# Side-chain swaps in a minibinder against DNA polymerase III subunit chi

Target, DNA polymerase III subunit chi from Alphaproteobacteria: MTEILFYHLERHPLERVLPVLIEKSLGRGWRVVVETGSTERLQRLDETLWTYRDDSFLPHGVAGGPGEADQPVLLTTEPGNANRADIRFYVDRAVPESVDGYQRIVFLFDGHDPDAIAEARAAWKALRDGNDLTYWQQDANGRWEKKAGA

Starting minibinder, 74 residues: GRVVFHFLVIFPSGELLPIFVVMPKGEKPEIIAEEVKKEAIRQGVSEEDAQEIKEEALELLKKGDITHAKIKLR

Structure prediction before any mutation:
């Protein structure tokens, strides 16, 4: 049984939402892994995490780089859990291999991309039995509403 | 165990240079700062700037129990 959250993005883009969720995860004392579907998106997220605030940043590394096993946040395009993360994010249409071994799984997907929505729905159906699923959707003002689950 | 220390160096030009070093947990600030200097040099930073980065990192490490910080070069 794994807690699995689906975040349907509307008003705010991934680059605005993801750093906040990572910051909260680090505040819980968790290690984080973020899987993205492309190297182009990985590079943009890497830049975002270094610069998302003027006076701070989120400490992180990229898979295959130095210190991989000890990074508090690891960005990757591949399966696996090299930094022993407690929470795994799937973004930019990344496809999960397994949800086992995490305290929490989070899917963030673009509500304006019909392919991303279809993939999120397929993941929901595949994962609903045996796991604790919650679906959050942003309204037009950027507020999160629970649409399904506990 | 081990800890990764992250420093984001901001040059007067506005250029950004991420530096991180993997250290044993509980390592002395002086040793951590020296490793940061070595990594800066390995990444092509001048000796003069790398020494400034070391000095700023050391000051920050001595002030608190930090694992990451920004360093704005003068």

The site on the target consists of the helical residues W50 and T51 and loop residues between R53 and P72. All structures and binding outcomes described here come from computation, and none has been measured.

The starting binder meets this site with three strands. On strand 1, V4 touches target D70 and Q71, and L8 lies against target W50 and F57. Between them, H6 contacts target W50, F57, P59 and P72 and hydrogen-bonds to Q71 and the H60 backbone. Strand 2 sets P18 against target W50 and F20 against target P66. On strand 3, H68 rests on target F57 and P59, while K70 engages the target loop from R53 to F57.

Each design is compared with its parent, the best design up to that point.

## 1. L16->Q

Binder L16, on strand 2, only grazes target T51. Swapping it for glutamine leaves the modelled interaction about the same, and the parent is kept. Q16 is just as peripheral, which suggests that the leucine's hydrophobicity adds little.

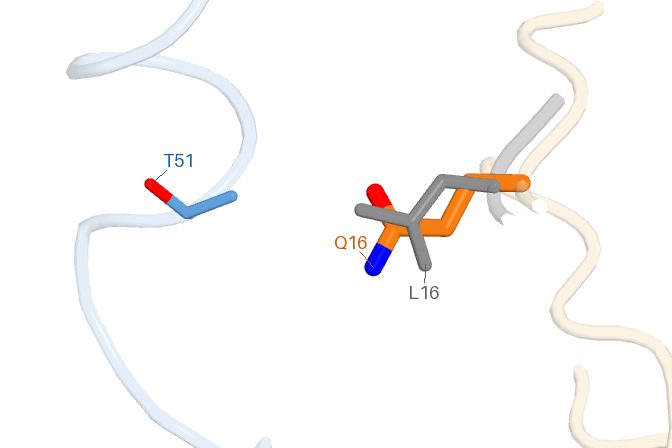
The L16->Q swap beside target T51, with the old side chain in gray, the new one in orange and target residues in blue. Dashes in these pictures mark polar contacts in a single prediction; the text goes by what most predictions agree on, which may be fewer bonds.

## 2. R42->K

R42 sits on binder helix 1 and has no lasting contact with the target. The lysine design matches the parent in silico and is not carried forward. K42 keeps the positive charge and likewise stays out of the interface.

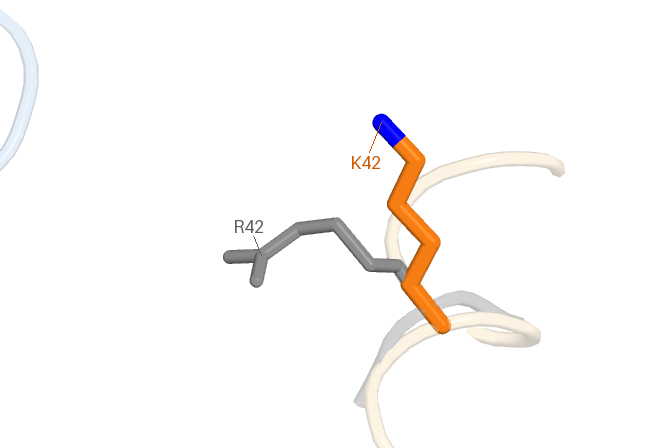
The R42->K swap, with no target residue near enough to draw.

## 3. P18->M

Methionine replaces binder P18, which leans on target W50 from strand 2. The modelled interaction is essentially unchanged, so proline stays. M18 also touches W50, while binder K70 loses its hydrogen bond to the target S56 backbone. A longer nonpolar side chain appears to offer no net benefit.

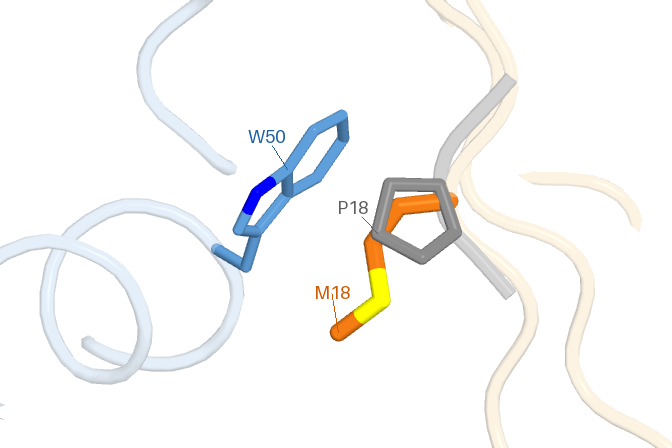
The P18->M swap next to target W50.

## 4. L8->E

Binder L8, on strand 1, lies against the aromatic rings of target W50 and F57. With glutamate there, the design underperforms by a wide margin in silico and is dropped. No reliable binding pose emerges, probably because burying a carboxylate against these rings strips it of water without compensation.

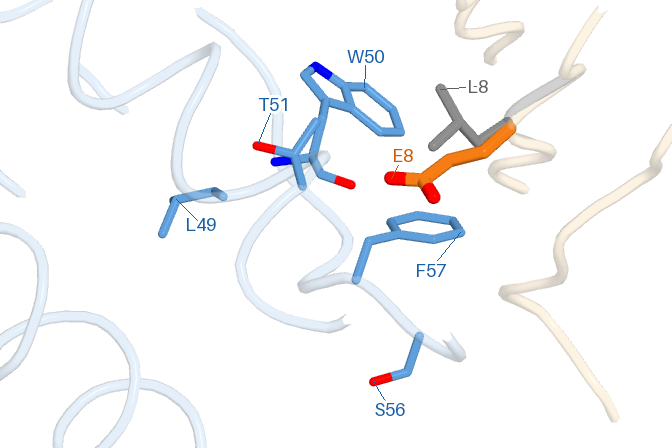
The L8->E variant laid onto the parent's pose, with target L49, W50, T51, S56 and F57.

## 5. K70->W

From binder strand 3, K70 hydrogen-bonds to the backbone of target R53, D54 and S56 and lies along D55, S56 and F57. The modelled interaction gets weaker with tryptophan, and lysine is retained. W70 contacts target D54 through F57 but makes none of those hydrogen bonds. The loop seems to prefer an ammonium group that can donate to its carbonyls over a bulky ring.

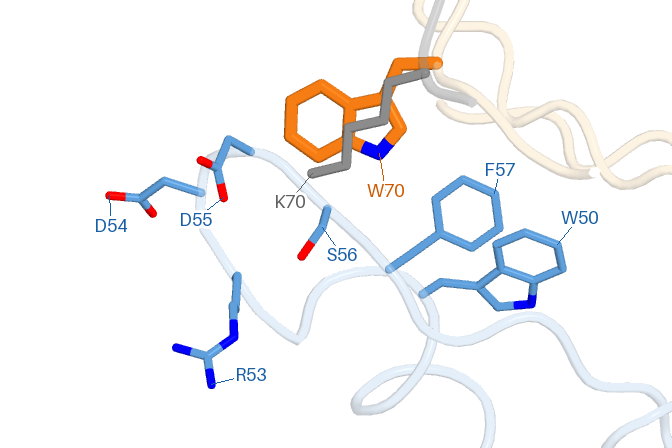
The K70->W swap among target W50, R53, D54, D55, S56 and F57.

## 6. L8->N

Asparagine takes the place of binder L8, the contact with target W50 and F57. In silico this design underperforms the parent, which is kept. The pose shifts, and N8 reaches only W50. Binder H6 loses its contacts with target F57 and P59 and its hydrogen bond to the H60 backbone, although binder H68 gains a hydrogen bond to target Q71. Even an uncharged polar residue apparently cannot seat strand 1 as leucine does.

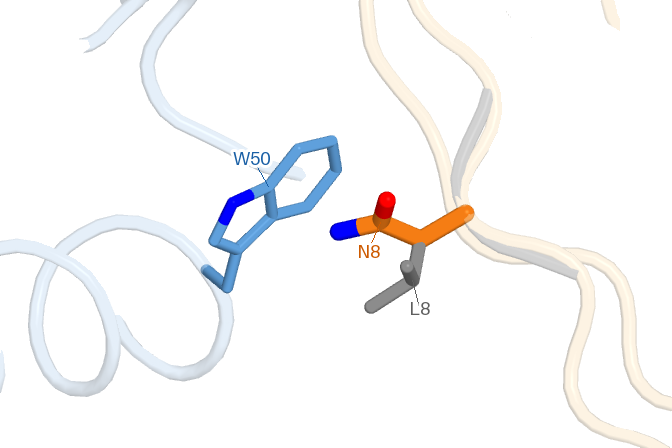
The L8->N swap near target W50, with the parent binder laid onto the new pose.

## 7. I31->K

I31, on binder helix 1, makes no persistent target contact. Lysine here performs on a par with the parent in silico and is not adopted. K31 also finds no partner on the target, which likely explains why the added charge has little effect.

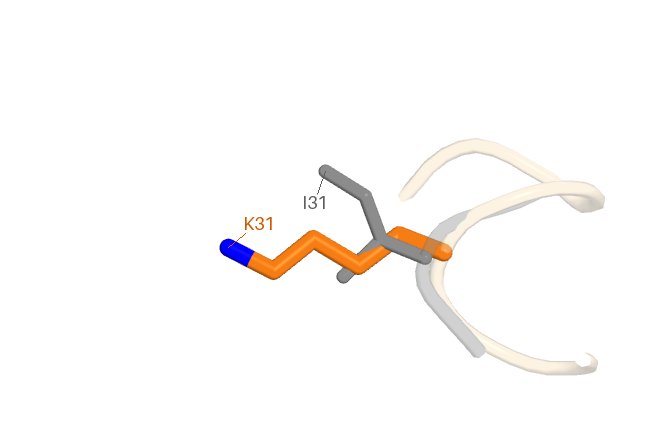
The I31->K swap, with no target residue within drawing range.

## 8. L8->R

This swap puts a long, positive side chain where binder L8 meets target W50 and F57. The modelled interaction gets much weaker, and leucine stays. The binder can no longer be placed with confidence. Together with the glutamate result, this suggests that the aromatic patch tolerates neither sign of charge at position 8.

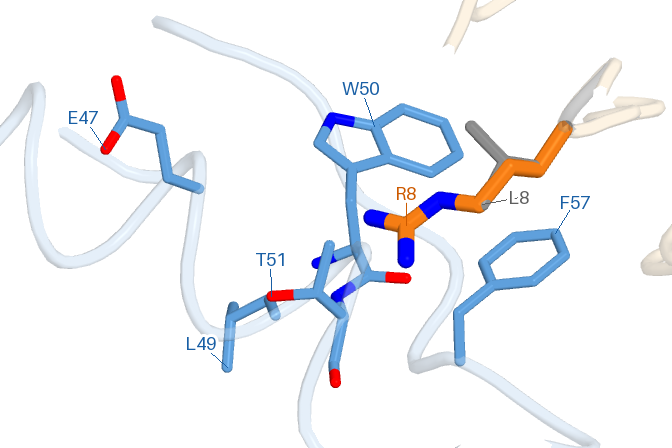
The L8->R variant superposed on the parent's pose, with target E47, L49, W50, T51 and F57.

## 9. F7->K

Binder F7, on strand 1, makes only glancing contact with target F57. Changing it to lysine makes no appreciable difference in silico, so the parent stands. K7 has no stable target contact, and binder H6 loses touch with target W50. Because side chains alternate along a strand, position 7 probably points away from the face used by H6 and L8.

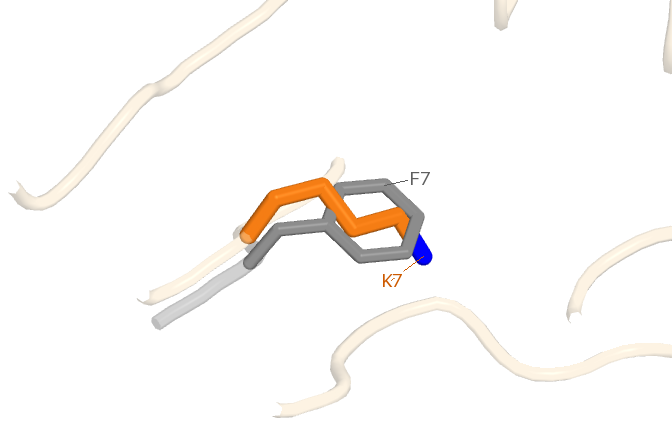
The F7->K swap, with no target residue close enough to show.

## 10. P18->K

Binder P18, the strand 2 contact with target W50, becomes lysine. The design outperforms in silico and becomes the parent. K18 still lies against W50, so the contacts alone do not explain the gain. Since methionine brings no benefit, the charged tip may matter, perhaps by complementing this acidic region of the target while the aliphatic stem covers the ring.

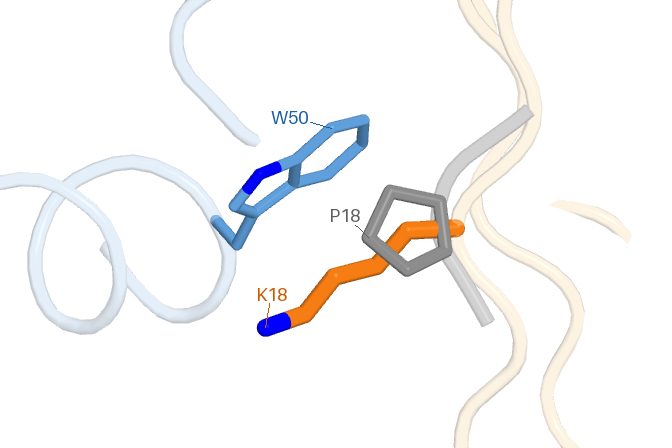
The P18->K swap against target W50.

## 11. V4->T

Binder V4, on strand 1, nestles against target D70 and Q71. With the similarly shaped threonine, the modelled interaction gets weaker and the swap is discarded. T4 trades that packing for a hydrogen bond to the D70 backbone. Binder R2 and V22 gain contact with target D70, R2 with a salt bridge, while binder F20 loses a contact with target W50. The new polar interactions apparently do not repay the loss of valine's nonpolar fit.

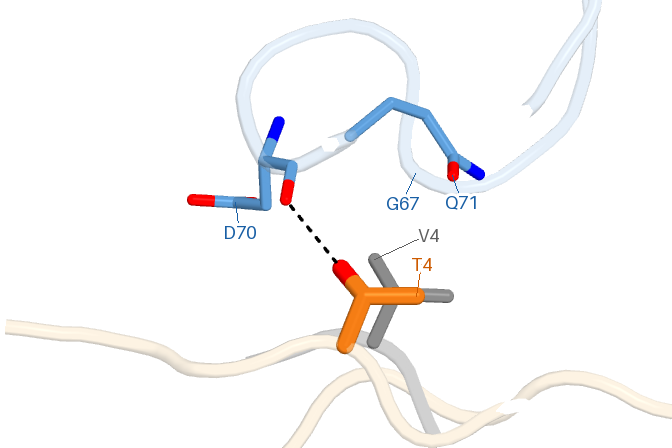
The V4->T swap with target G67, D70 and Q71.

## 12. P24->K

P24, on binder strand 2, does not consistently touch the target. Lysine makes the modelled interaction stronger and is carried forward alongside K18. K24 forms no lasting target contact either, leaving the gain unexplained at the interface. An effect on backbone geometry or overall charge is possible.

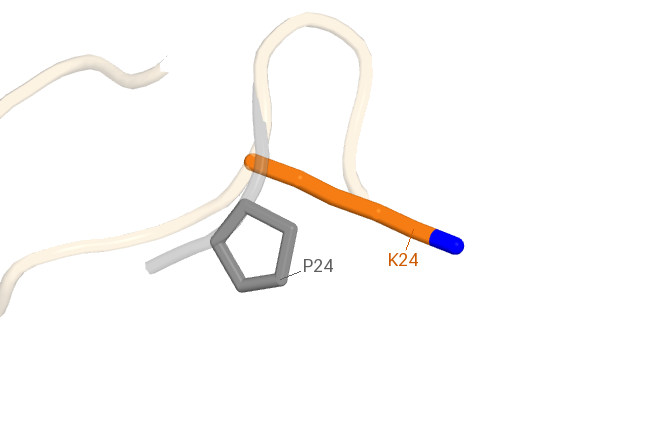
The P24->K swap, with no target residue near enough to appear.

## 13. K18->F

Phenylalanine replaces binder K18, which rests on target W50. The result underperforms in silico, so K18 remains. F18 keeps the W50 contact, but binder K70 loses its packing with target D54 and its hydrogen bond to the S56 backbone. Hydrophobic contact with W50 thus seems insufficient to reproduce what lysine provides.

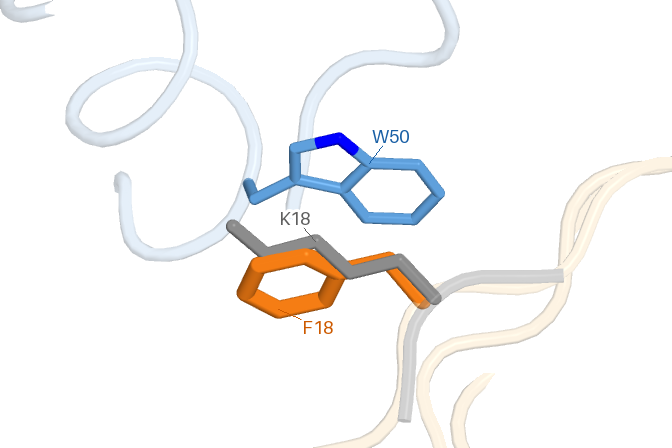
The K18->F swap beside target W50.

## 14. L8->D

Binder L8, still set against target W50 and F57, is swapped for aspartate. In silico the design falls far below the parent and is set aside. As with glutamate and arginine, no dependable pose is found. Aspartate is close to leucine in size, so its charge is the likelier cause.

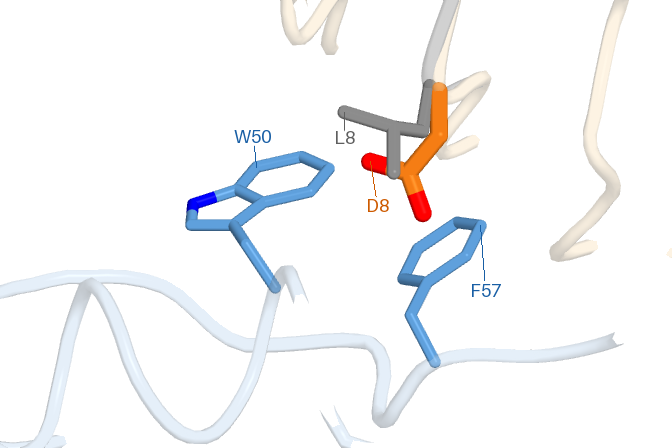
The L8->D variant overlaid on the parent's pose, with target W50 and F57.

## 15. I19->K

Binder I19, on strand 2, just brushes target W50. The modelled interaction holds level with lysine, and the parent is unchanged. K19 is equally marginal to the interface. Its neighbour K18 gains a salt bridge to target E47, with no evident net benefit.

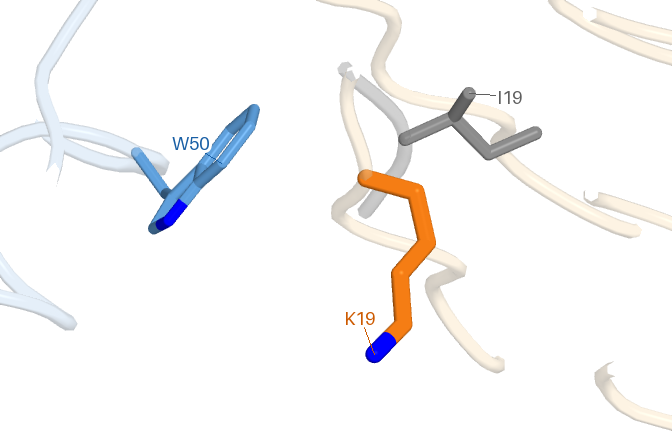
The I19->K swap near target W50.

## 16. F20->Q

Binder F20 contacts target P66 from strand 2. The glutamine design greatly outperforms in silico and takes over as the parent. Q20 lies against target W50 and hydrogen-bonds to target Q71, and binder V4 gains contact with target G67. The amide probably suits this partly polar spot because it offers a hydrogen bond that a phenyl ring cannot.

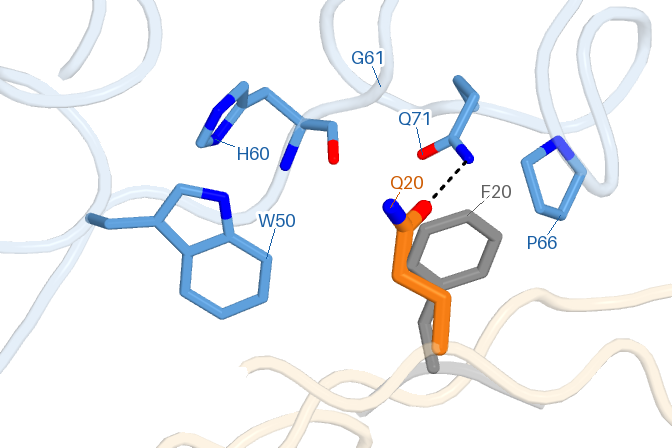
The F20->Q swap with target W50, H60, G61, P66 and Q71.

## 17. K18->P

This swap returns binder K18, in contact with target W50, to the starting proline. The modelled interaction gets far weaker, and lysine is kept. P18 still touches W50, but binder Q20 no longer does. Proline removes both the charge and a backbone NH, and it may distort strand 2 enough to misplace Q20.

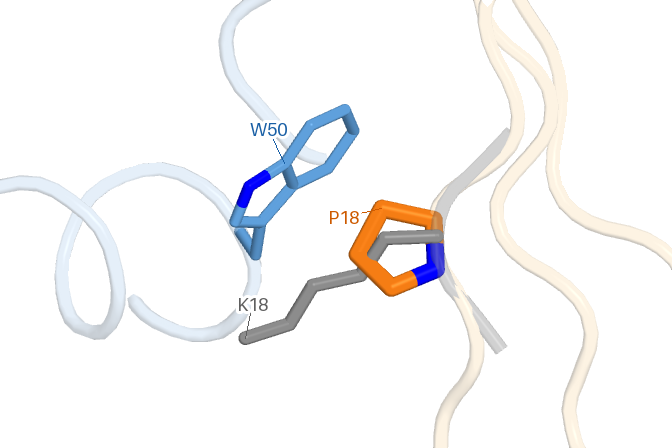
The K18->P swap alongside target W50.

## Final design and target preferences

The best design overall is design 16, which carries P18->K + F20->Q + P24->K. It far outperforms the starting binder in silico, and its interface is predicted with confidence.

Final sequence: GRVVFHFLVIFPSGELLKIQVVMKKGEKPEIIAEEVKKEAIRQGVSEEDAQEIKEEALELLKKGDITHAKIKLR

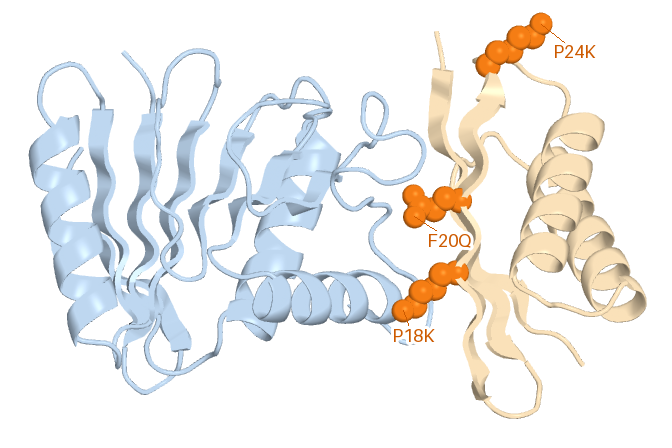
The whole final complex, with the target in pale blue, the binder in pale orange and the side chains that differ from the start as orange spheres.

The predictions favor a binder that covers target W50 and F57 with nonpolar contact and hydrogen-bonds to the surrounding loops. Binder position 8 calls for a hydrophobic side chain such as leucine, and position 4 prefers valine to threonine. Lysine is favored at 70, where it bonds to the backbone of target R53, D54 and S56, and at 18, where it lies against W50. At 20, glutamine links target W50 and Q71. Lysine at 24 also helps in silico, for reasons the contacts do not reveal.

Binder H6 and H68 both touch target F57 and P59, with H6 also contacting W50 and bonding to H60 and Q71, and binder R2 forms a salt bridge with target D70. No swap tests these three binder positions.

The predictions argue most strongly against charge at position 8 and a return to proline at 18. They also disfavor asparagine at 8 and the aromatic residues tried at 18, 20 and 70. The swaps at binder positions 7, 16, 19, 31 and 42 leave the modelled interaction about where it is.